# Substitutions in a nanobody against CyaY

The target is the iron-sulfur cluster assembly protein CyaY: MPLDSKTFETKAGKILHDIFEQIDDALGDIMDVDFEAGIVNIELENGSQYVINKQAPNLEIWLSSPVSGAKHFYFDEQQDSWIDTRTGEKLYDLLSNEMTSVSGTPFSLKLS

The starting nanobody, numbered sequentially along its chain, is: EVQLVESGGGLVQAGGSLRLSCVASGIISKYSQMAWYRQPPGNERDWVATIIGRVTYYADSVKGRFTVSRDNAKNTLYLQMNSLEPEDTATYYCWDEERKIWGQGTLVTVSS

The predicted pose of the binder on its target:
């Protein structure tokens, strides 16, 4: 079910801000976490980068991961979650697993 | 008021190349997210390429053939299109994610 543009912007903006805060709070001492112009950037100690952004004409959140590559997520109203368009994986699960792996520190994004 | 103006479209034979330009009529952030979309005749507008800073993303159908780039000093976004196919025939639009604006489009026709 496609969202309308206004609802997309509200939900996507909230999730990006939340991702930024949680990763910065937990892992900001060992990676460079930035949130500017609606884009989350995470630079790892080895220089690899994550980019998480909106792509509004597609009503999607996009992730560029140095581990898993480019991923696109849509909001699934039934699951109340951002879902990978190809695999069905949840954005928060993917990021939690990858942040744990790249940091060597248990980490899990919490949804309210 | 910021406007986006695409140019460089035209008629080209299959296998040929074109370079599209998108000029912004105002100050844009050098880290802003911009994209190219295309609308084939009688079809929906499809994503082609996105650039965020220096990081680029491409639709599977154009990878290896198209290159998106930007010249921040000229407020210009480019799309270099090589090895054009008839299926690339479309009106091409640029998109500014921060301002949520489209250009008016430039027509590309690829003949066999």
């Amino acid at each position: 079910m496609p969202l309308d543009s206004k609802t997309f912007e509200t939900k996507a903006g909230k999730i990006l801000h939340d991702i930024f805060e949680q990763i910065d709070d937990a892992l900001g001492d060992i990676m460079d976490v930035d949130f500017e112009a609606g884009i989350v950037n995470i630079e790892l100690e080895n220089g690899s980068q994550y980019v998480i952004n909106k792509q509004a004409p597609n009503l999607e959140i996009w992730l560029s991961s140095p581990v898993s590559g480019a991923k696109h997520f849509y909001f699934d109203e039934q699951q109340d979650s951002w879902i990978d368009t190809r695999t069905g994986e949840k954005l928060y699960d993917l990021l939690s697993n990858e942040m744990t792996s790249v940091s060597g520190t248990p980490f899990s994004l919490k949804l309210s | 008021e910021v406007q986006l103006v695409e140019s460089g479209g035209g008629l080209v034979q299959a296998g040929g190349s074109l370079r599209l330009s998108c000029v912004a009529s105002g100050i844009i952030s050098k880290y802003s997210q911009m994209a190219w979309y295309r609308q084939p005749p009688g079809n929906e507008r499809d994503w082609v390429a996105t650039i965020i800073g220096r990081v680029t993303y491409y639709a599977d159908s154009v990878k290896g053939r198209f290159t998106v780039s930007r010249d921040n000093a000229k407020n210009t976004l480019y799309l270099q299109m090589n090895s054009l196919e008839p299926e690339d025939t479309a009106t091409y639009y640029c998109w500014d994610e921060e301002r949520k604006i489209w250009g008016q489009g430039t027509l590309v026709t690829v003949s066999s």

None of these binders has been made or tested; their structures and binding effects are all computed.

## I52V

If I52V is introduced in CDR2, the predicted verdict for binding is improvement. Isoleucine rests against target N53, whereas valine, one carbon smaller, meets the hydrophobic strand residues I39 and V51. Nearby, binder V55 gains contact with target V51, and binder Y57 reaches target W62 and hydrogen-bonds to the backbone of S64. The shorter side chain may let the whole loop settle closer. This variant becomes the running best.

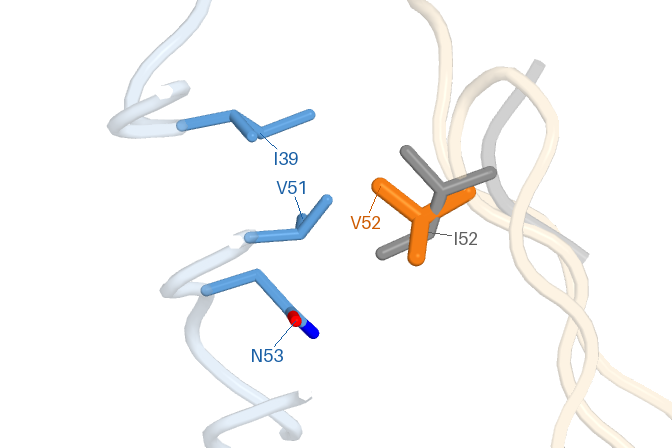
I52V beside target I39, V51 and N53, with the old side chain in gray, the new one in orange and target residues in blue. The close-ups each come from a single predicted structure, whose polar contacts are dashed; the discussion ignores those that don't recur across predictions.

## E97L

According to the prediction, the E97L variant binds far worse than the running best. In CDR3, glutamate lies against target Q55 and A56 and hydrogen-bonds to the A56 backbone, despite the like charge of target E9 nearby. Leucine cannot form that bond, which may be why the variant has no reliable placement on the target.

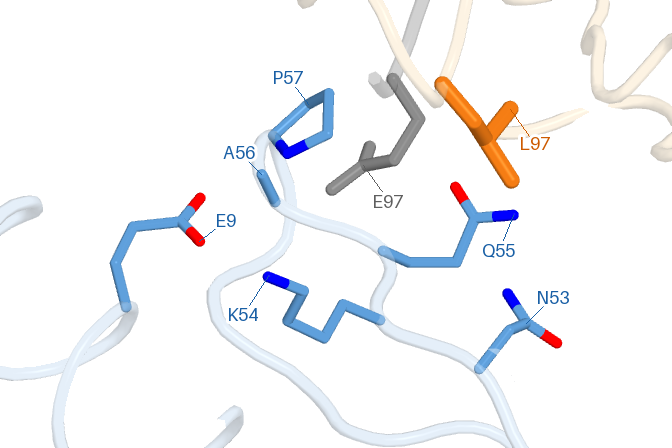
E97L with target E9, Q55, A56 and their neighbors.

## W95Y

On evaluation, the W95Y binder is expected to bind much more weakly than the running best. This CDR3 tryptophan packs against target P57, a helical proline whose ring suits an aromatic partner. The tyrosine variant cannot be positioned with confidence, perhaps because its smaller ring covers too little of the proline.

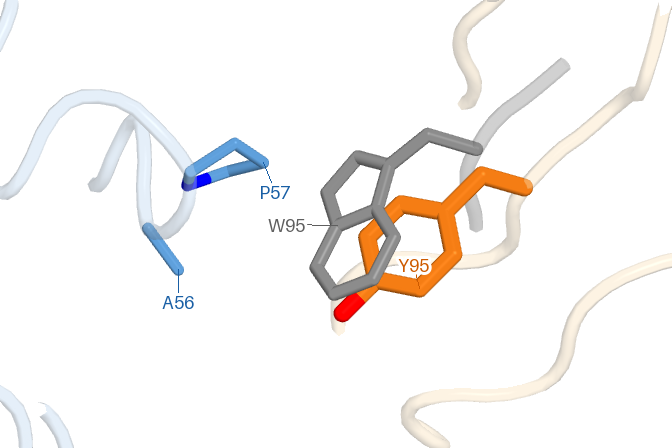
W95Y beside target A56 and P57.

## V52L

What V52L does, in the model, is sharply reduce binding. Valine fits against target I39 and V51, but leucine yields no dependable complex. Both are hydrophobic, so the likely difficulty is shape: leucine is longer and branches farther from the backbone.

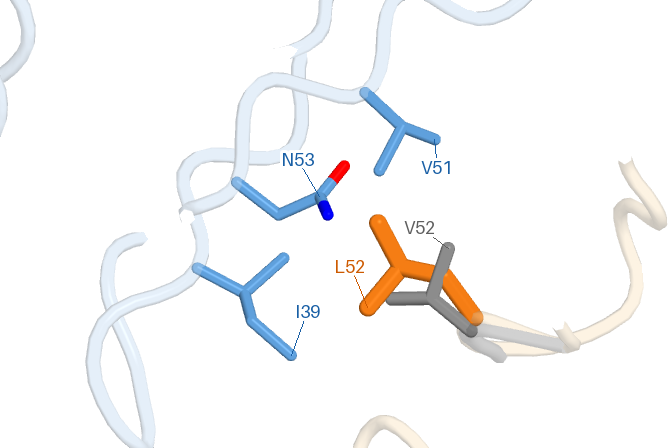
V52L laid onto the earlier design's pose, with target I39, V51 and N53.

## T50M

Under T50M, the interface is predicted to become much weaker. Threonine, in CDR2, hydrogen-bonds to target Q55 and touches W62; methionine keeps only the W62 contact. Binder V52 and V55 also lose target V51, and binder Y57 loses target W62. The longer side chain appears both to sacrifice a polar bond and to unseat its neighbors.

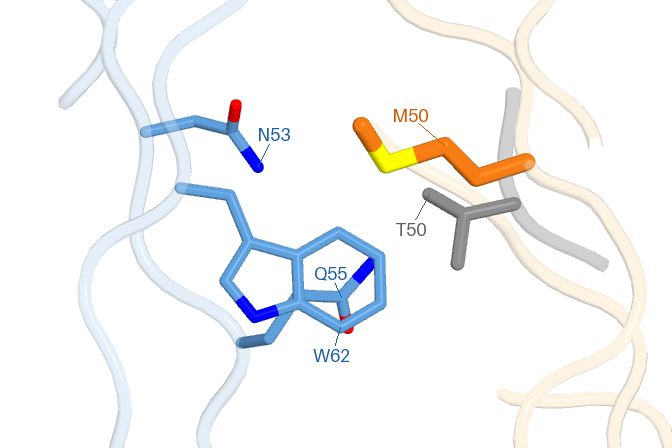
T50M among target N53, Q55 and W62.

## K100R

Computed binding places K100R below the running best. The CDR3 lysine forms a salt bridge with target E9 and lies against E9 and A56. Arginine preserves the bridge and remains near the positive target K54, but loses A56. Charge alone is evidently insufficient, and the broad guanidinium group may fit less well.

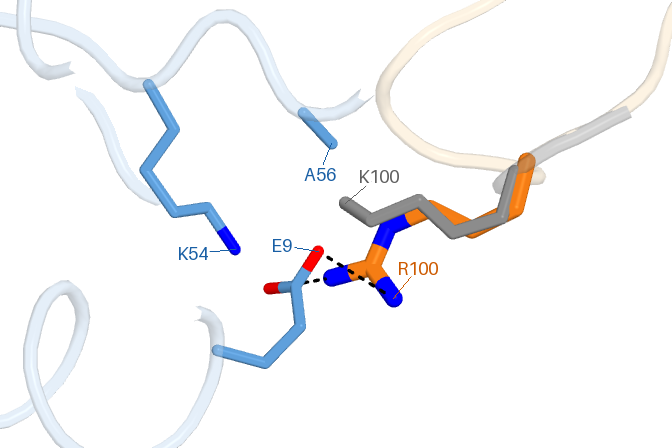
K100R with target E9, K54 and A56.

## E98F

If E98F is introduced in CDR3, the expected result is impaired binding. Glutamate only grazes target A37, and phenylalanine does no more. The contacts do not explain the decline, although an aromatic ring with little to bury against offers no obvious benefit.

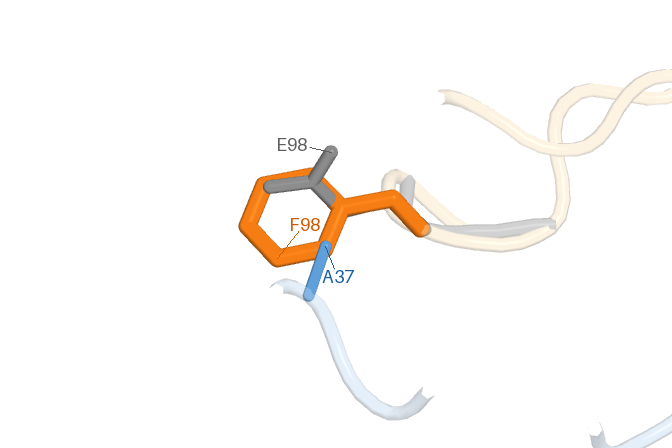
E98F beside target A37.

## Y31H

According to the prediction, the Y31H variant binds about as well as the running best. The CDR1 tyrosine leans on target E36, while histidine merely brushes E36 and I39. A salt bridge from binder D60 to target R86 also disappears, suggesting that neither interaction contributes much. The running best keeps Y31.

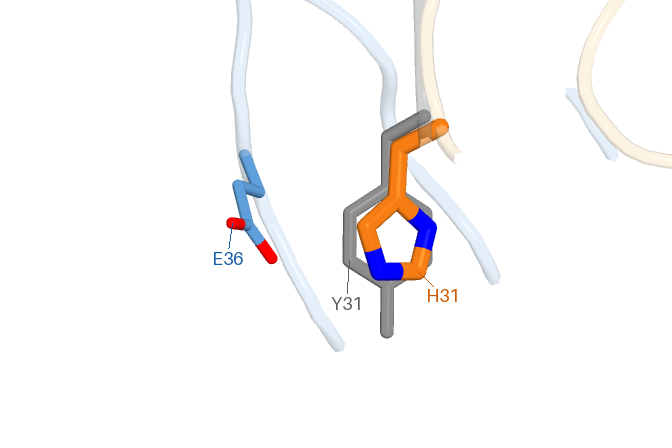
Y31H next to target E36.

## V52M

On evaluation, the V52M binder is predicted to bind far more weakly than the running best. Valine's packing against target I39 and V51 gives way to an uncertain binding arrangement. Methionine is nonpolar too, but its long, flexible chain may be hard to accommodate against these strands.

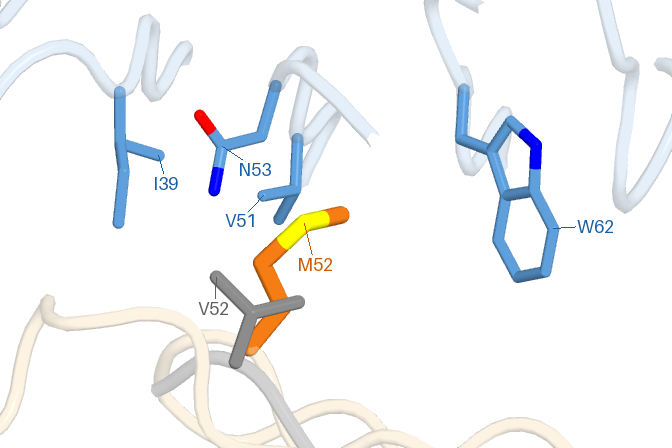
V52M with target I39, V51, N53 and W62.

## V52G

What V52G does is greatly reduce predicted binding. Glycine removes the side chain that touches target I39 and V51, and no trustworthy complex emerges. Shrinking this position therefore has a limit, probably because glycine leaves a gap and loosens the loop.

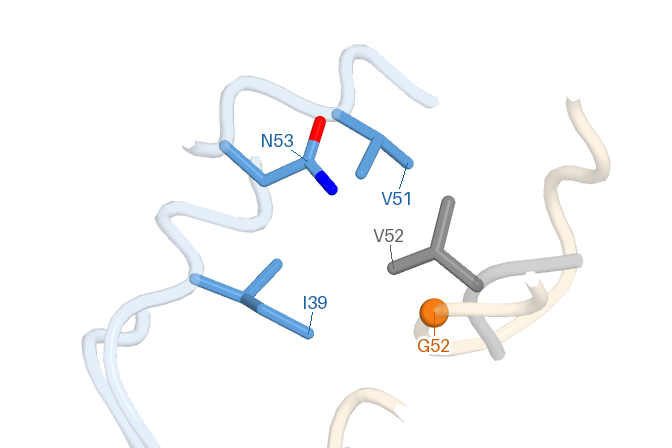
V52G near target I39, V51 and N53.

## E97R

Under E97R, the modelled interface becomes far weaker. A positive charge might seem a good match for target E9, yet the variant finds no convincing position. As with leucine, losing glutamate's fit against target Q55 and its bond to the A56 backbone seems to outweigh any relief of repulsion.

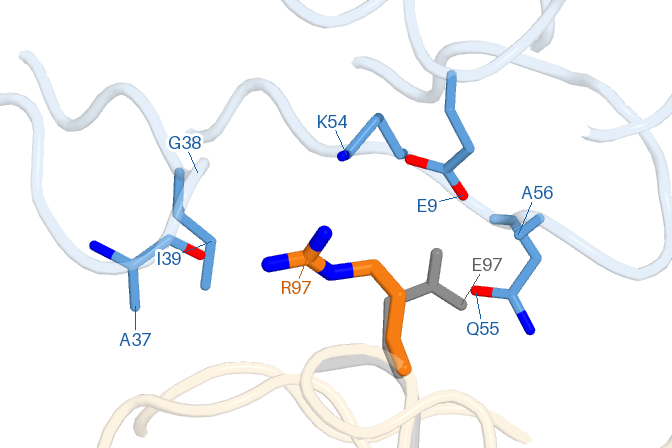
E97R laid onto the earlier design's pose, with target residues including E9, K54, Q55 and A56.

## W95F

Predicted binding puts W95F far below the running best. Tryptophan's contact with target P57 is replaced by a complex too uncertain to interpret. Phenylalanine and tyrosine both fare badly, which points to a need for the larger indole ring system.

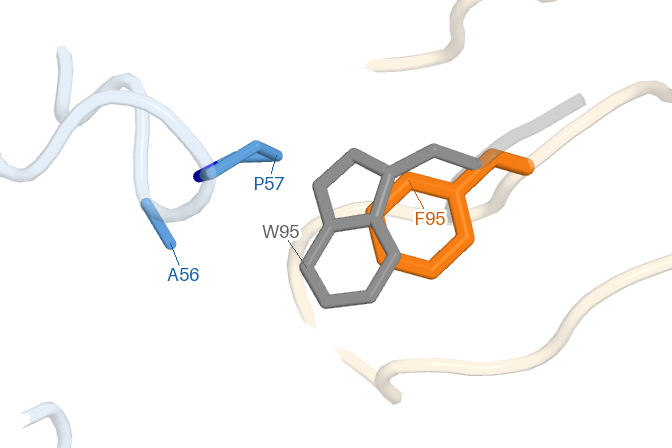
W95F beside target A56 and P57.

## V52Y

If V52Y is introduced, the computed verdict is severe impairment of binding. Where valine sits against target I39 and V51, tyrosine brings a large, rigid ring, and the binder can no longer be placed reliably. Crowding is a plausible cause.

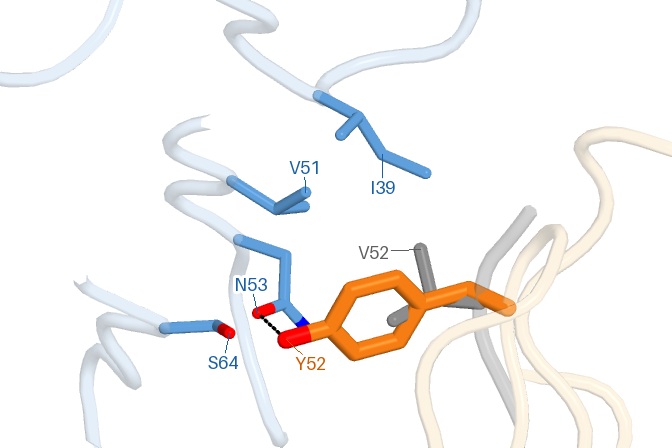
V52Y with target I39, V51, N53 and S64.

## G53L

According to the prediction, the G53L variant binds better than the running best. This CDR2 glycine has no lasting contact with the target, whereas leucine reaches the strand residues N41 and V51. Binder V52 also gains target N53, and binder V55 gains target S64. Leucine, so poorly tolerated one position earlier, apparently has room here to extend the packed surface. G53L joins I52V in the running best.

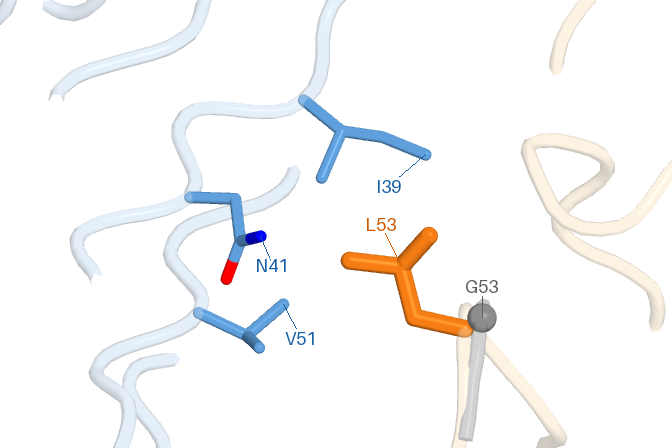
G53L beside target I39, N41 and V51.

## Y57N

On evaluation, the Y57N binder is expected to bind more weakly than the running best. The CDR2 tyrosine covers target W62 and A70 and hydrogen-bonds to the S64 backbone. Asparagine still bonds to S64 but loses the packing. Binder T50, V52 and V55 also lose target W62, N53 and S64, respectively, so the ring probably supports the surrounding loop.

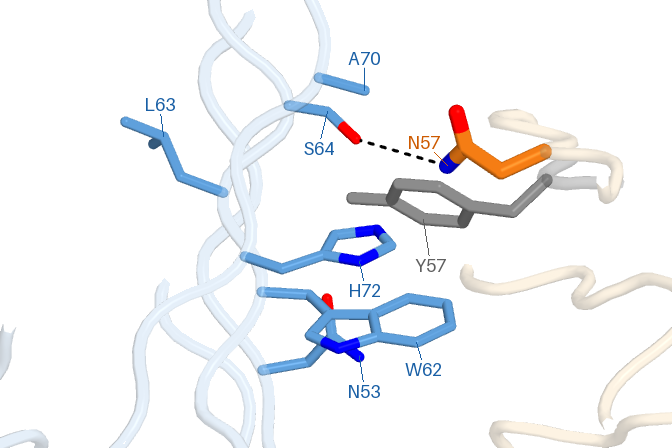
Y57N with target W62, S64, A70 and their neighbors.

## E98Q

What E98Q does is boost predicted binding. In the running best, this glutamate has no consistent partner. Glutamine settles against target A37, a loop residue, and hydrogen-bonds to its backbone. The amide is similar in size but neutral and able to donate a hydrogen bond, which may explain the gain. E98Q is carried forward with I52V and G53L.

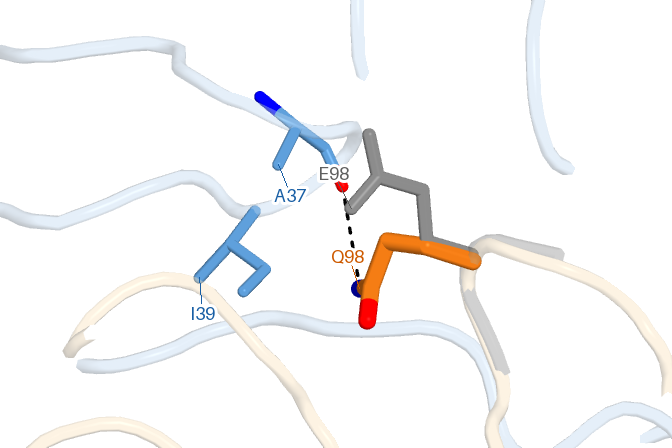
E98Q near target A37 and I39.

## T50Y

Under T50Y, the interface is expected to become much weaker. Threonine bonds to target Q55 and touches Q55 and W62. Tyrosine keeps that packing and adds target N53, but trades the Q55 bond for bonds to N53 and the K54 backbone. Binder Q33 loses those very partners and shifts toward target A37 and I39. The new contacts thus seem to come at the cost of an existing polar network.

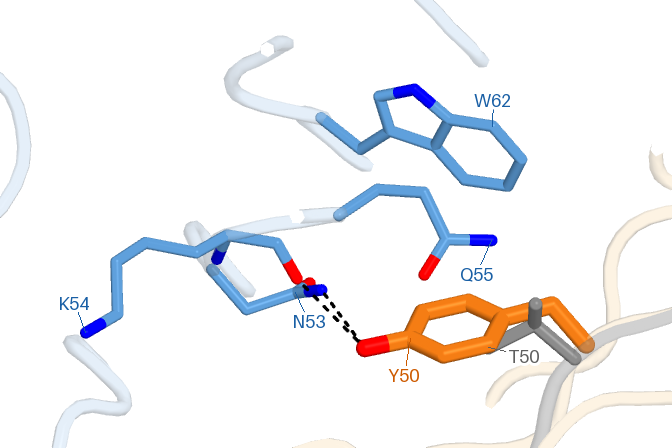
T50Y among target N53, K54, Q55 and W62.

## V52H

Computed binding places V52H far below the running best. Valine now touches target I39, V51 and N53, while histidine gives no credible bound arrangement. Its polar ring presumably suits neither the size nor the largely hydrophobic character of this site.

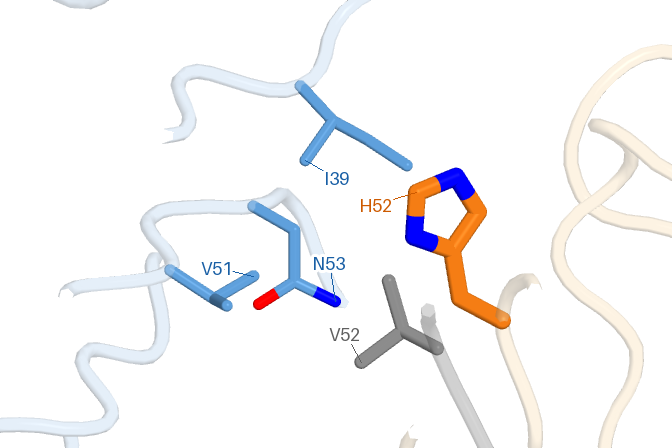
V52H with target I39, V51 and N53.

## L53G

If L53G is introduced, the predicted verdict for binding is impairment. Restoring glycine removes leucine's contacts, now with target I39, N41 and V51, and binder Y31 loses target E36. The reversal supports the view that leucine still contributes when binder Q98 is present, and L53 stays.

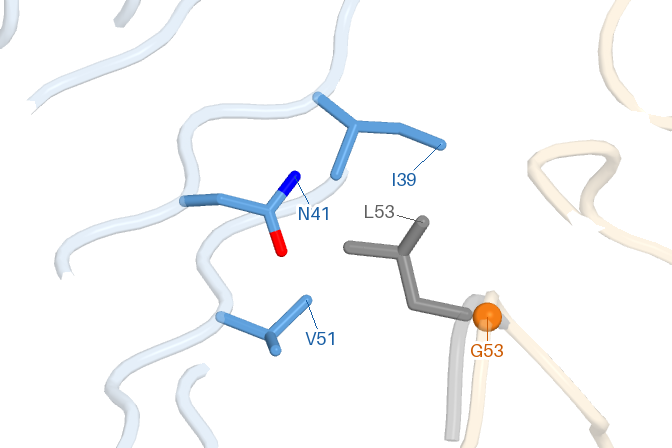
L53G beside target I39, N41 and V51.

## I52V, G53L and E98Q together

The best design overall carries these three substitutions. It is predicted to bind far better than the starting nanobody, and its interface is modelled with confidence.

Its sequence is: EVQLVESGGGLVQAGGSLRLSCVASGIISKYSQMAWYRQPPGNERDWVATIVLRVTYYADSVKGRFTVSRDNAKNTLYLQMNSLEPEDTATYYCWDEQRKIWGQGTLVTVSS

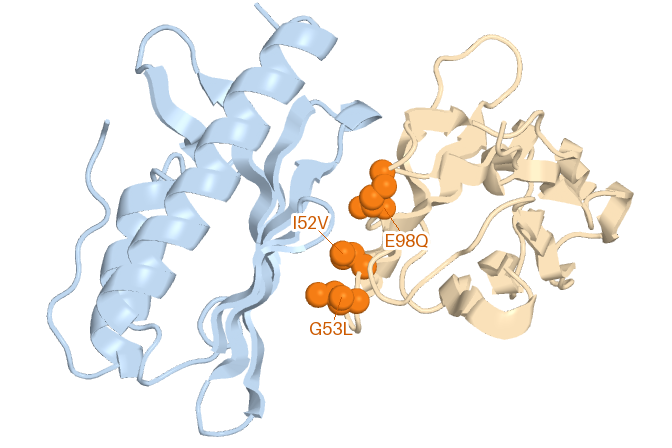
The final complex, with the target in pale blue, the binder in pale orange and the side chains that differ from the start as orange spheres.

Against the target strands bearing I39, N41 and V51, the predictions favor closely fitted aliphatic side chains in CDR2. Binder position 52 prefers valine: isoleucine is less favorable, and leucine, methionine, tyrosine, histidine and glycine are much worse. Position 53 benefits from leucine, and position 57 does better with tyrosine than asparagine over target W62 and A70.

Around target N53 and Q55, the predictions favor a small, hydrogen-bonding threonine at binder position 50, leaving room for binder Q33. Binder framework residues Y37, W47 and W102 also meet the target, although no variant tests them or Q33.

In CDR3, the preferred residues are tryptophan at 95 against target P57, glutamate at 97 for the target A56 backbone, glutamine at 98 for the target A37 backbone, and lysine at 100 opposite target E9. The predictions argue against bulk at binder positions 50 and 52, a smaller ring at 95, and giving up the backbone bond at 97 to relieve a charge conflict. They favor preserving these close fits while adding suitable contacts from positions that have none.